# Designing an antibody Fv against Glutaredoxin-C10

The target was the glutaredoxin domain of Glutaredoxin-C10 from Arabidopsis thaliana. The binder was an antibody Fv of 225 residues, made of a VH and a VL chain.

Target sequence: ESKIGRLISEHPVIIFTRFSSCCMCHVMKKLLSTVGVHPTVIEIDDGEIAYLAVEAAPVLFIGGTCVGGFESLVALHLSGQLIPRLVEVGALW

Starting design: VH: QITLKESGPTLVKPTQTLTLTCTFSGFSLSELPVAVSWIRQPPGKALEWLASIDSNDHKYYNPSLKSRLTVTKDTSKNQVVLTMTNMDPVDTATYYCARADRRIFDYWGQGTLVTVSS VL: DIQMTQSPSSLSTSVGDRVTITCRASQDIDDDLAWYQQKPGKAPKLLIYDADKLQSGVASRFSGSGSGTDFTFTISSLQPEDVATYFCQQSYSDSLTFGQGTKLEIK

Predicted starting complex, target first:
Amino acid sequence: ESKIGRLISEHPVIIFTRFSSCCMCHVMKKLLSTVGVHPTVIEIDDGEIAYLAVEAAPVLFIGGTCVGGFESLVALHLSGQLIPRLVEVGALW
Amino acid sequence: QITLKESGPTLVKPTQTLTLTCTFSGFSLSELPVAVSWIRQPPGKALEWLASIDSNDHKYYNPSLKSRLTVTKDTSKNQVVLTMTNMDPVDTATYYCARADRRIFDYWGQGTLVTVSS
Amino acid sequence: DIQMTQSPSSLSTSVGDRVTITCRASQDIDDDLAWYQQKPGKAPKLLIYDADKLQSGVASRFSGSGSGTDFTFTISSLQPEDVATYFCQQSYSDSLTFGQGTKLEIK
């Protein structure tokens, strides 16, 4: 019922970030754009990051599941699992 | 070898429900990222995307028409079916089915003209 | 919805001329833009995807460019068989939209 929990459930691909202008957020958006996906980007504060129980921002969620930061996104892509996961949640078709 | 073909009535009366079937070959909806889509074109006018359905049974609808549209599939028959309710003369158009690959329509059927008239 | 506005709406020019058609999106759509050719009585044919990539089997006189909101489709040297209506389409969002079309004729 939290704002953050609702955002995660309502948006198939969402990035939470401290600053939407940050370099890591930009490169994450570029990688997703390369496969044809345009994530929802939400700026959050330190309290909201703590609520998410994640190590750092920016953090990506796909289909309600935490993927992590840029390195995790790259790993998901290089393993060949990014596109199937995006299709599974209806973000790519 | 990839082909799509639309079938269904060519004349529909106002208020009736239109049902169109797309039969395709040369690919399967189990292939990713692939969807089958419906697009219409009134005579002499722009193309308008209506609906799409993908291999995971996710359905995508044009927001301005979604209350009137239903798209379903029968994977064993390589068929996708569009239902559009409450037809009106302004819905007179050529209806196409097409394969979408990352939301780009790379293969199209020949289209079927549907006329809505008293 | 993302609105796609083409110009000109119609164009009449001579064989061998360079043809330029523009498409403007109501918001930034990156390079998620396709161009289609539709000859009278026929289904559309995909020519260009991702703004500047030529679809397999399409003649090299066709090209595209642009990103963001402003896109250009070019025929380097018009041929008689290029008489058609040309449409752009954004693939950025899940609510796909097309431009209104540009009808190309030969003088």

Numbering ran sequentially along each chain rather than by an antibody scheme. Binder residues carry VH or VL throughout, and all others belong to the target.

The site joined two stretches of the target. One held helical S33, T34 and V35, followed by loop residues G36 and H38. The other held helical I83, P84, V87, E88 and V89, followed by a tail running from G90 to W93. In the starting design, both binder chains surrounded target W93, while VL also met target H38.

Every structure and outcome here reflected a computed view of the interface, and none came from a laboratory measurement. Each variant was built from the template, meaning the best design so far, and compared with it.

## 1. VH D101E

With VH D101E, the template was predicted to remain the slightly better binder. VH D101, in CDR-H3, had only grazed target W93, and the glutamate variant could not be placed reliably. The swap kept the negative charge and added one methylene, but the contacts did not explain why that cost anything. It was dropped.

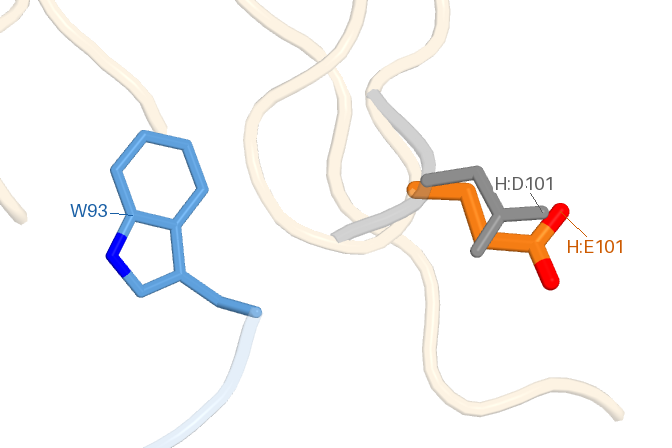
VH D101E beside target W93, with the old side chain in gray, the new one in orange and the target in blue. Here and below, any dashes link polar atoms that lie close in one sampled model; some don't hold up in repeat predictions, and the text doesn't count them.

## 2. VH Y60W

Predicted affinity for the VH Y60W variant went up. In CDR-H2, the tyrosine had rested against target W93. The tryptophan kept that contact and also reached target G90, although VH R103 lost its hydrogen bond to the backbone of target A91.

Glycine has no side chain to shield its backbone, so the broader indole ring plausibly found a flat surface to cover. This variant became the template.

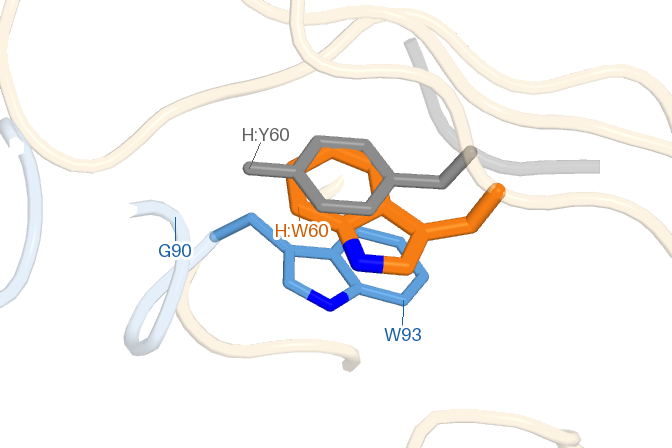
VH Y60W with target G90 and W93.

## 3. VH W60M

The VH W60M variant was modelled as a far looser binder than the template. The tryptophan had covered target G90 and W93, whereas methionine gave no dependable pose. Methionine is hydrophobic but narrow and flexible. Since tyrosine and tryptophan had both supported a defined complex, this position seemed to favor a flat aromatic face. VH W60 stayed.

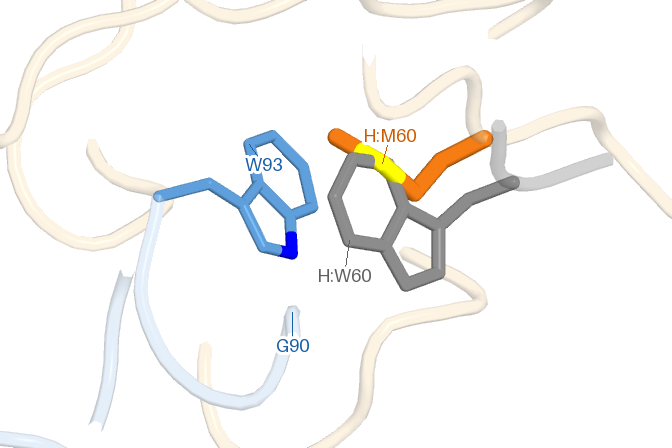
VH W60M with target G90 and W93.

## 4. VL Y92R

When VL Y92R was made, the Fv was expected to bind the target worse. The CDR-L3 tyrosine had lain against target H38, while the arginine only brushed H38 and P39. Elsewhere, VH gained contacts with target G36, V87 and A91, but VH H58 stopped packing against target V89, and VL D94 against target W93.

The gains apparently did not repay these losses, which included an aromatic partner for the histidine ring. The template was kept.

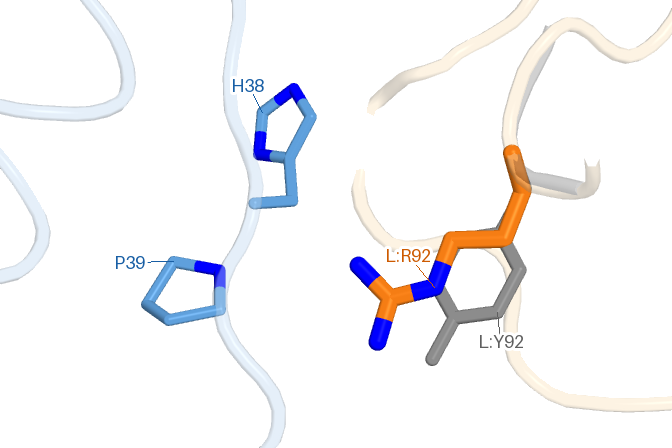
VL Y92R with target H38 and P39, the old binder laid onto the new pose.

## 5. VH P33S, VH S37V and VL D94M

Applied together, VH P33S, VH S37V and VL D94M yielded a far looser predicted binder. In CDR-H1, VH P33 had leaned on target L92, and VH S37 had skimmed target W93. In CDR-L3, VL D94 had both packed against W93 and hydrogen-bonded to it.

No trustworthy pose emerged. A more flexible loop, crowding by valine or a lost hydrogen bond could each have contributed, but their effects could not be separated. None of the swaps was kept.

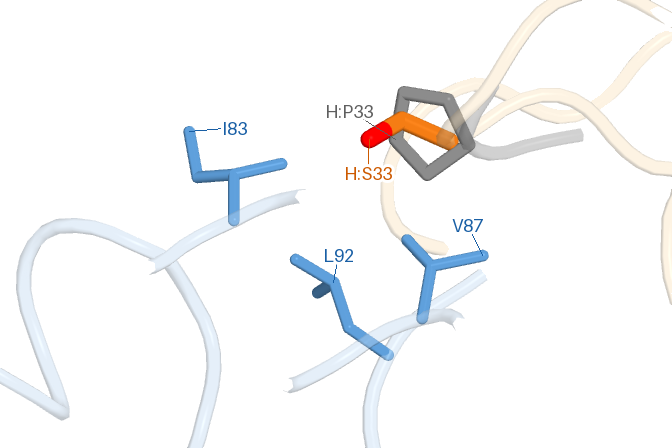
VH P33S with target I83, V87 and L92.

## 6. VH D54Y

By the prediction, VH D54Y probably left the Fv binding far less tightly. The CDR-H2 aspartate had made only glancing contact with target V87, and the tyrosine variant had no well-defined placement. A bulky ring may not have fitted, or the aspartate may have supported its own loop; the contacts did not settle the matter. The template stood.

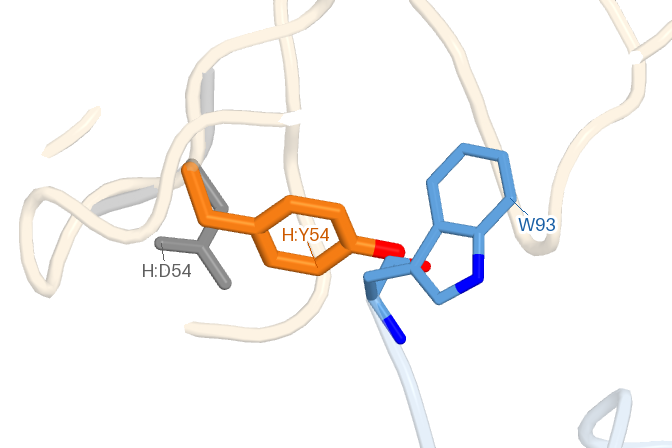
VH D54Y with target W93, the old binder laid onto the new pose.

## 7. VL S93D

With VL S93D, the template was roughly matched in predicted binding. Neither serine nor aspartate at this CDR-L3 position held a steady contact with the target, which plausibly explained the tolerance.

Elsewhere, VH P33 traded target L92 for V87, which VH L32 released. Hydrogen bonds appeared from VH R103 to the target A91 backbone and between VL D30 and target S33. These shifts brought no clear advantage, and the swap was not carried forward.

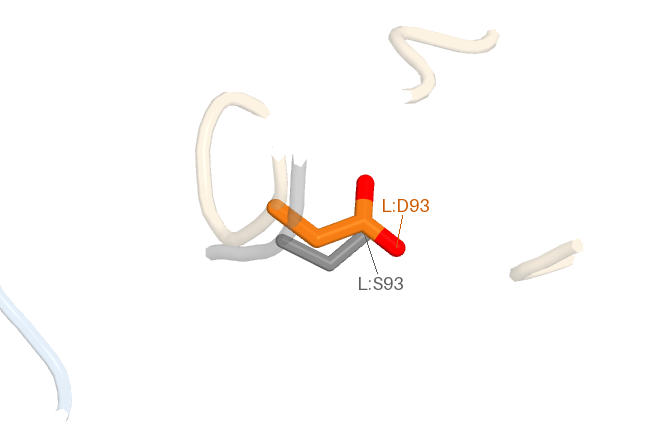
VL S93D, with no target residue close enough to be drawn.

## 8. VH A100T, VH D101N and VH F105L

Predicted affinity for the variant combining VH A100T, VH D101N and VH F105L went up. All three lay in CDR-H3, and their own contacts hardly changed. VH T100 packed against target W93 as the alanine had, VH N101 still only grazed it, and VH L105, like the phenylalanine, had no lasting target contact.

Around them, VH L32 gained packing with target P84, as did VL D30 with target H38. VH R103 recovered its bond to the target A91 backbone, while framework residue VH W49 lost contact with target W93. The loop may have settled in a way that seated the whole Fv better, though no single swap could be credited. All three entered the template.

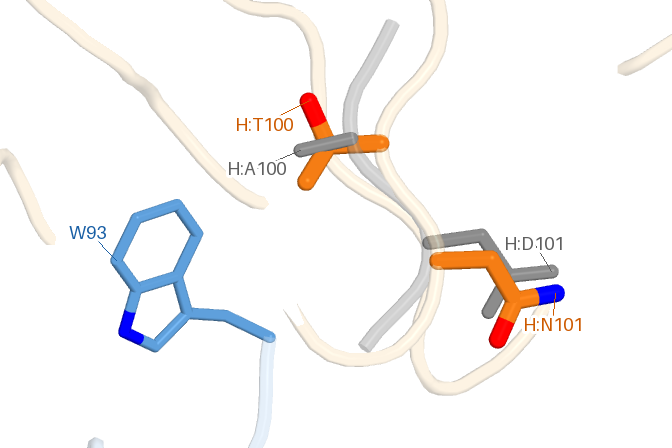
VH A100T and VH D101N with target W93.

## 9. VH W60R, VH T100S and VH L105F

The variant with VH W60R, VH T100S and VH L105F was modelled as far looser than the template. VH R60 still met target W93, but it hydrogen-bonded to the G90 backbone where the tryptophan had packed. VH S100, lacking threonine's methyl group, lost steady contact with W93. VH position 105 stayed out of the interface.

Packing also vanished between VH A35 and target W93 and between VH R102 and target L92, as did the bond from VH R103 to target A91. VH P33 and VH W49 gained packing. A less snug fit around the target's tail was a reasonable reading, without blaming any one swap. The template was retained.

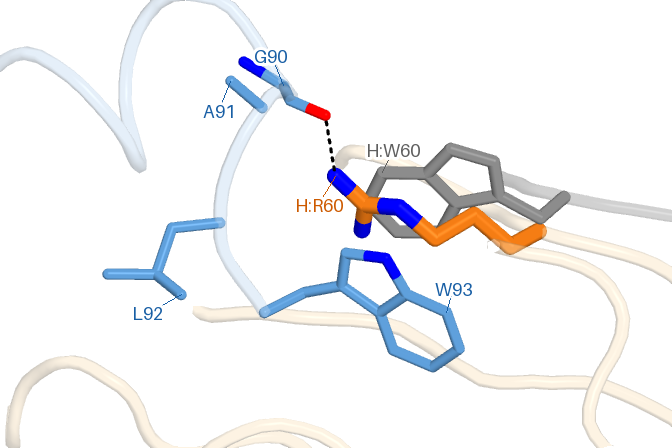
VH W60R with target G90, A91, L92 and W93.

## 10. VH R103G

When VH R103G was made, the Fv was expected to bind far worse. This CDR-H3 arginine had hydrogen-bonded to the backbones of target G36 and A91, bridging both stretches of the site. It had also packed against target W93 and shared a main-chain hydrogen bond with it.

The glycine variant could not be positioned with confidence. Removing the side chain presumably broke the bridge and made the loop more mobile. VH R103 stayed.

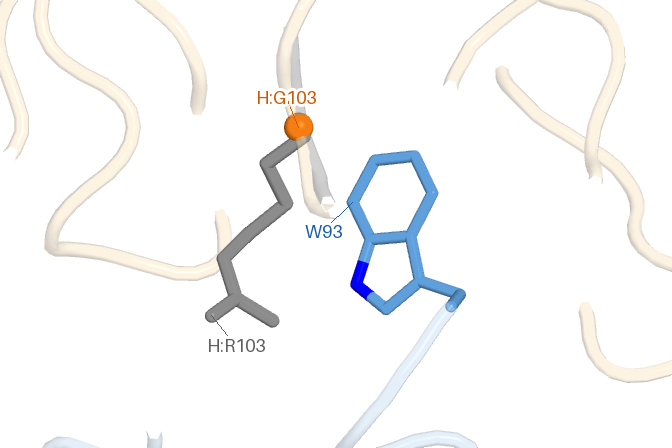
VH R103G with target W93, the old binder laid onto the new pose.

## 11. VH P33M, VH R103M and VL Y92N

Applied to the template, VH P33M, VH R103M and VL Y92N yielded a far looser predicted binder, with no reliable pose. The swaps removed the proline on target L92, the arginine bridging target G36 and A91, and the tyrosine on target H38.

Methionine offered much of arginine's length but none of its side-chain hydrogen-bond donors. That fitted the glycine result, although the other two swaps could also have mattered. All were discarded.

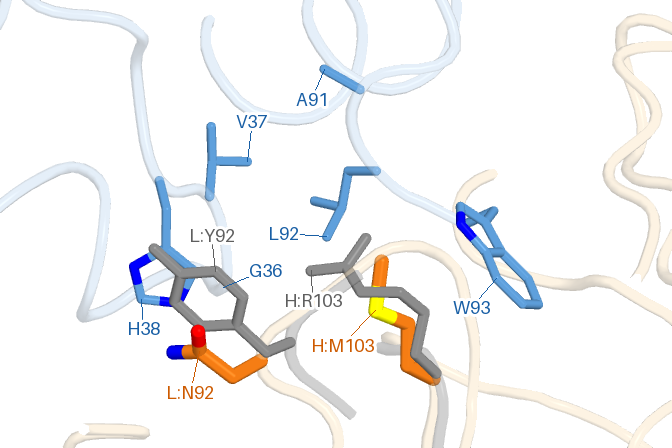
VH R103M and VL Y92N with target G36, V37, H38, A91, L92 and W93.

## 12. VL D32N

As computed, VL D32N probably left the Fv binding less tightly. Aspartate and asparagine at this CDR-L1 position both hydrogen-bonded to target H38. Across the interface, VH L32 lost its packing with target P84 and V87, while VH P33 shifted from target L92 to I83.

A carboxylate may have been the stronger partner for histidine, especially if the ring carried some positive charge. The lost VH packing was another possible cause. The aspartate was kept.

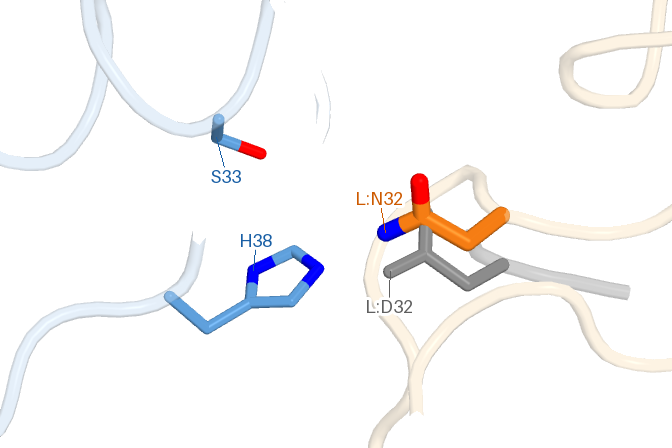
VL D32N with target S33 and H38.

## 13. VH N56R

With VH N56R, the template was outperformed in predicted binding. The CDR-H2 asparagine had scarcely reached target V87 and E88. The arginine lay along E88 and formed a salt bridge with it, with no contact changes elsewhere.

Its length and positive charge most likely turned a marginal contact into a useful pairing with the acidic side chain. This variant became the template.

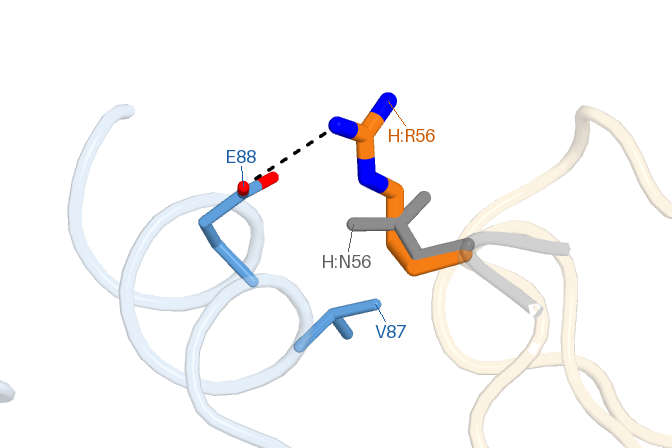
VH N56R with target V87 and E88.

## 14. VH R56N, VH W60Y and VH N101D

Predicted affinity for the variant with VH R56N, VH W60Y and VH N101D went down sharply. Each swap restored a starting residue. VH N56 gave up the salt bridge to target E88, VH Y60 met target W93 but no longer G90, and VH D101 still just brushed W93.

VH H58 also lost packing with target V89 and G90, and VH R103 its bond to target G36, despite new contacts from VH R102 and VL D32. The fall agreed with the earlier single swaps at VH positions 56 and 60, but it did not isolate VH position 101. The template stood.

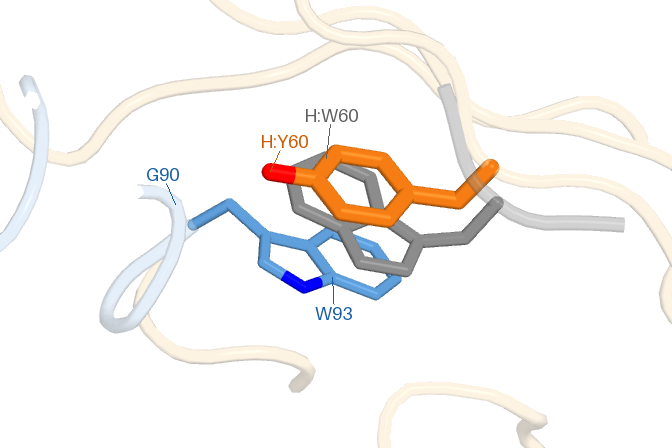
VH W60Y with target G90 and W93.

## 15. VH R103Q

The VH R103Q variant was modelled as looser than the template. Glutamine preserved the packing and main-chain hydrogen bond with target W93, but lost the bonds to the G36 and A91 backbones. VH R56 and VH H58 shed some packing, while VH R102 and VL D32 gained contacts.

The setback was milder than glycine's on the earlier template. This suggested that a side chain against W93 did part of the job, and that arginine's reach and donors added more. VH R103 was retained.

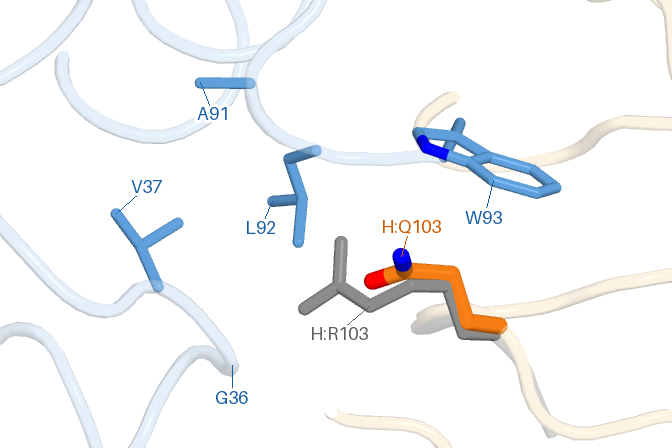
VH R103Q with target G36, V37, A91, L92 and W93.

## 16. VH R102V

When VH R102V was made, the Fv was expected to bind about equally well. The CDR-H3 arginine had packed against target L92 and hydrogen-bonded to the backbones of target V35 and W93. Valine kept only the packing, and VH R103 lost its bond to target A91.

Nonpolar contact with L92 therefore seemed to be this position's main contribution, in contrast to the neighboring arginine. The template was unchanged.

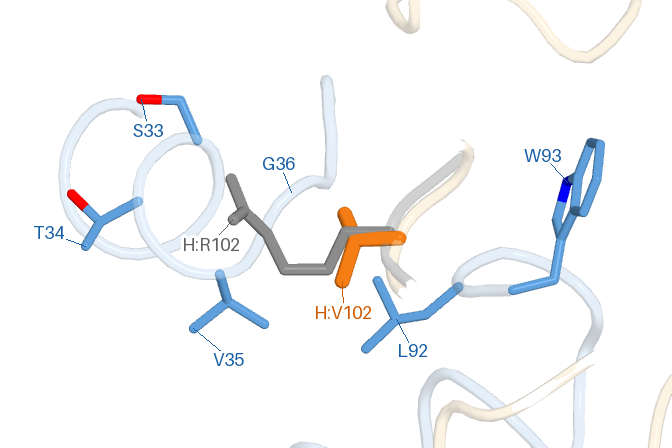
VH R102V with target S33, T34, V35, G36, L92 and W93.

## 17. VL D94N

Applied to the template, VL D94N yielded a binder predicted to be about equivalent. Asparagine kept the aspartate's hydrogen bond and packing with target W93, though VH R103 again lost its bond to target A91. Charge appeared dispensable beside the neutral tryptophan, whereas the same swap beside target H38 had been costly. It was not carried forward.

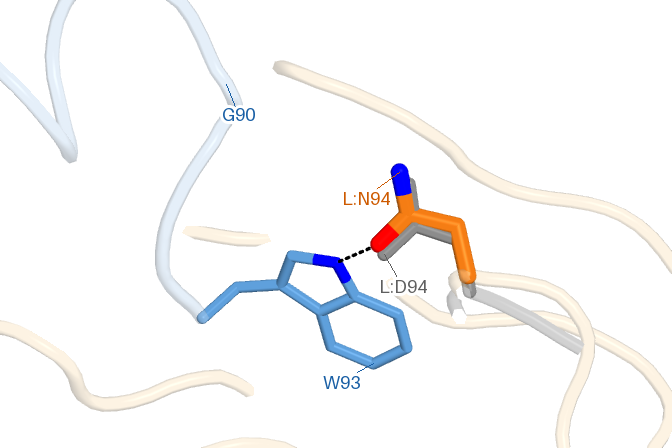
VL D94N with target G90 and W93.

## The final design

The best design was variant 13, which carried VH N56R, VH Y60W, VH A100T, VH D101N and VH F105L, with VL unchanged. It was predicted to bind far better than the start, and its modelled interface was moderately confident.

Final sequences: VH: QITLKESGPTLVKPTQTLTLTCTFSGFSLSELPVAVSWIRQPPGKALEWLASIDSRDHKWYNPSLKSRLTVTKDTSKNQVVLTMTNMDPVDTATYYCARTNRRILDYWGQGTLVTVSS VL: DIQMTQSPSSLSTSVGDRVTITCRASQDIDDDLAWYQQKPGKAPKLLIYDADKLQSGVASRFSGSGSGTDFTFTISSLQPEDVATYFCQQSYSDSLTFGQGTKLEIK

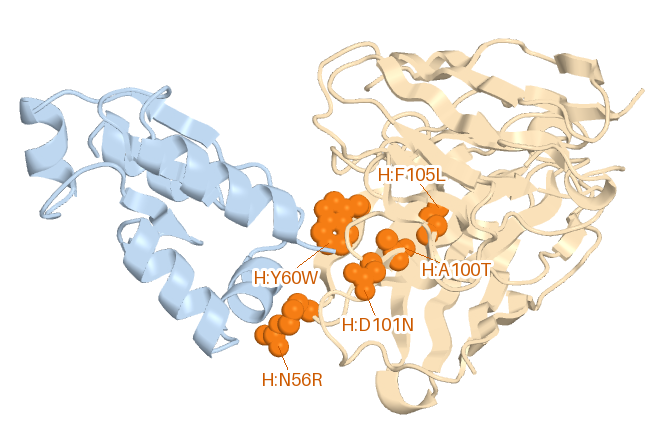
The whole final complex, with the target in pale blue, the binder in pale orange and the side chains that differ from the start as orange spheres.

## What this target wanted from a binder

The predictions favored a close enclosure of target W93. Tryptophan at VH 60 covered both W93 and G90, and arginine at VH 103 packed against W93 while linking the target G36 and A91 backbones. VH T100, VH N101 and VH L105 were favored as a group.

On the flanks, the predictions favored a long, positive side chain at VH 56 for target E88, and an acid at VL 32 with an aromatic ring at VL 92 for target H38. They tolerated valine at VH 102, aspartate at VL 93 and asparagine at VL 94.

They argued against removing the rings at VH 60 or VL 92, replacing the arginine at VH 103, neutralizing VL 32 or putting a bulky tyrosine at VH 54.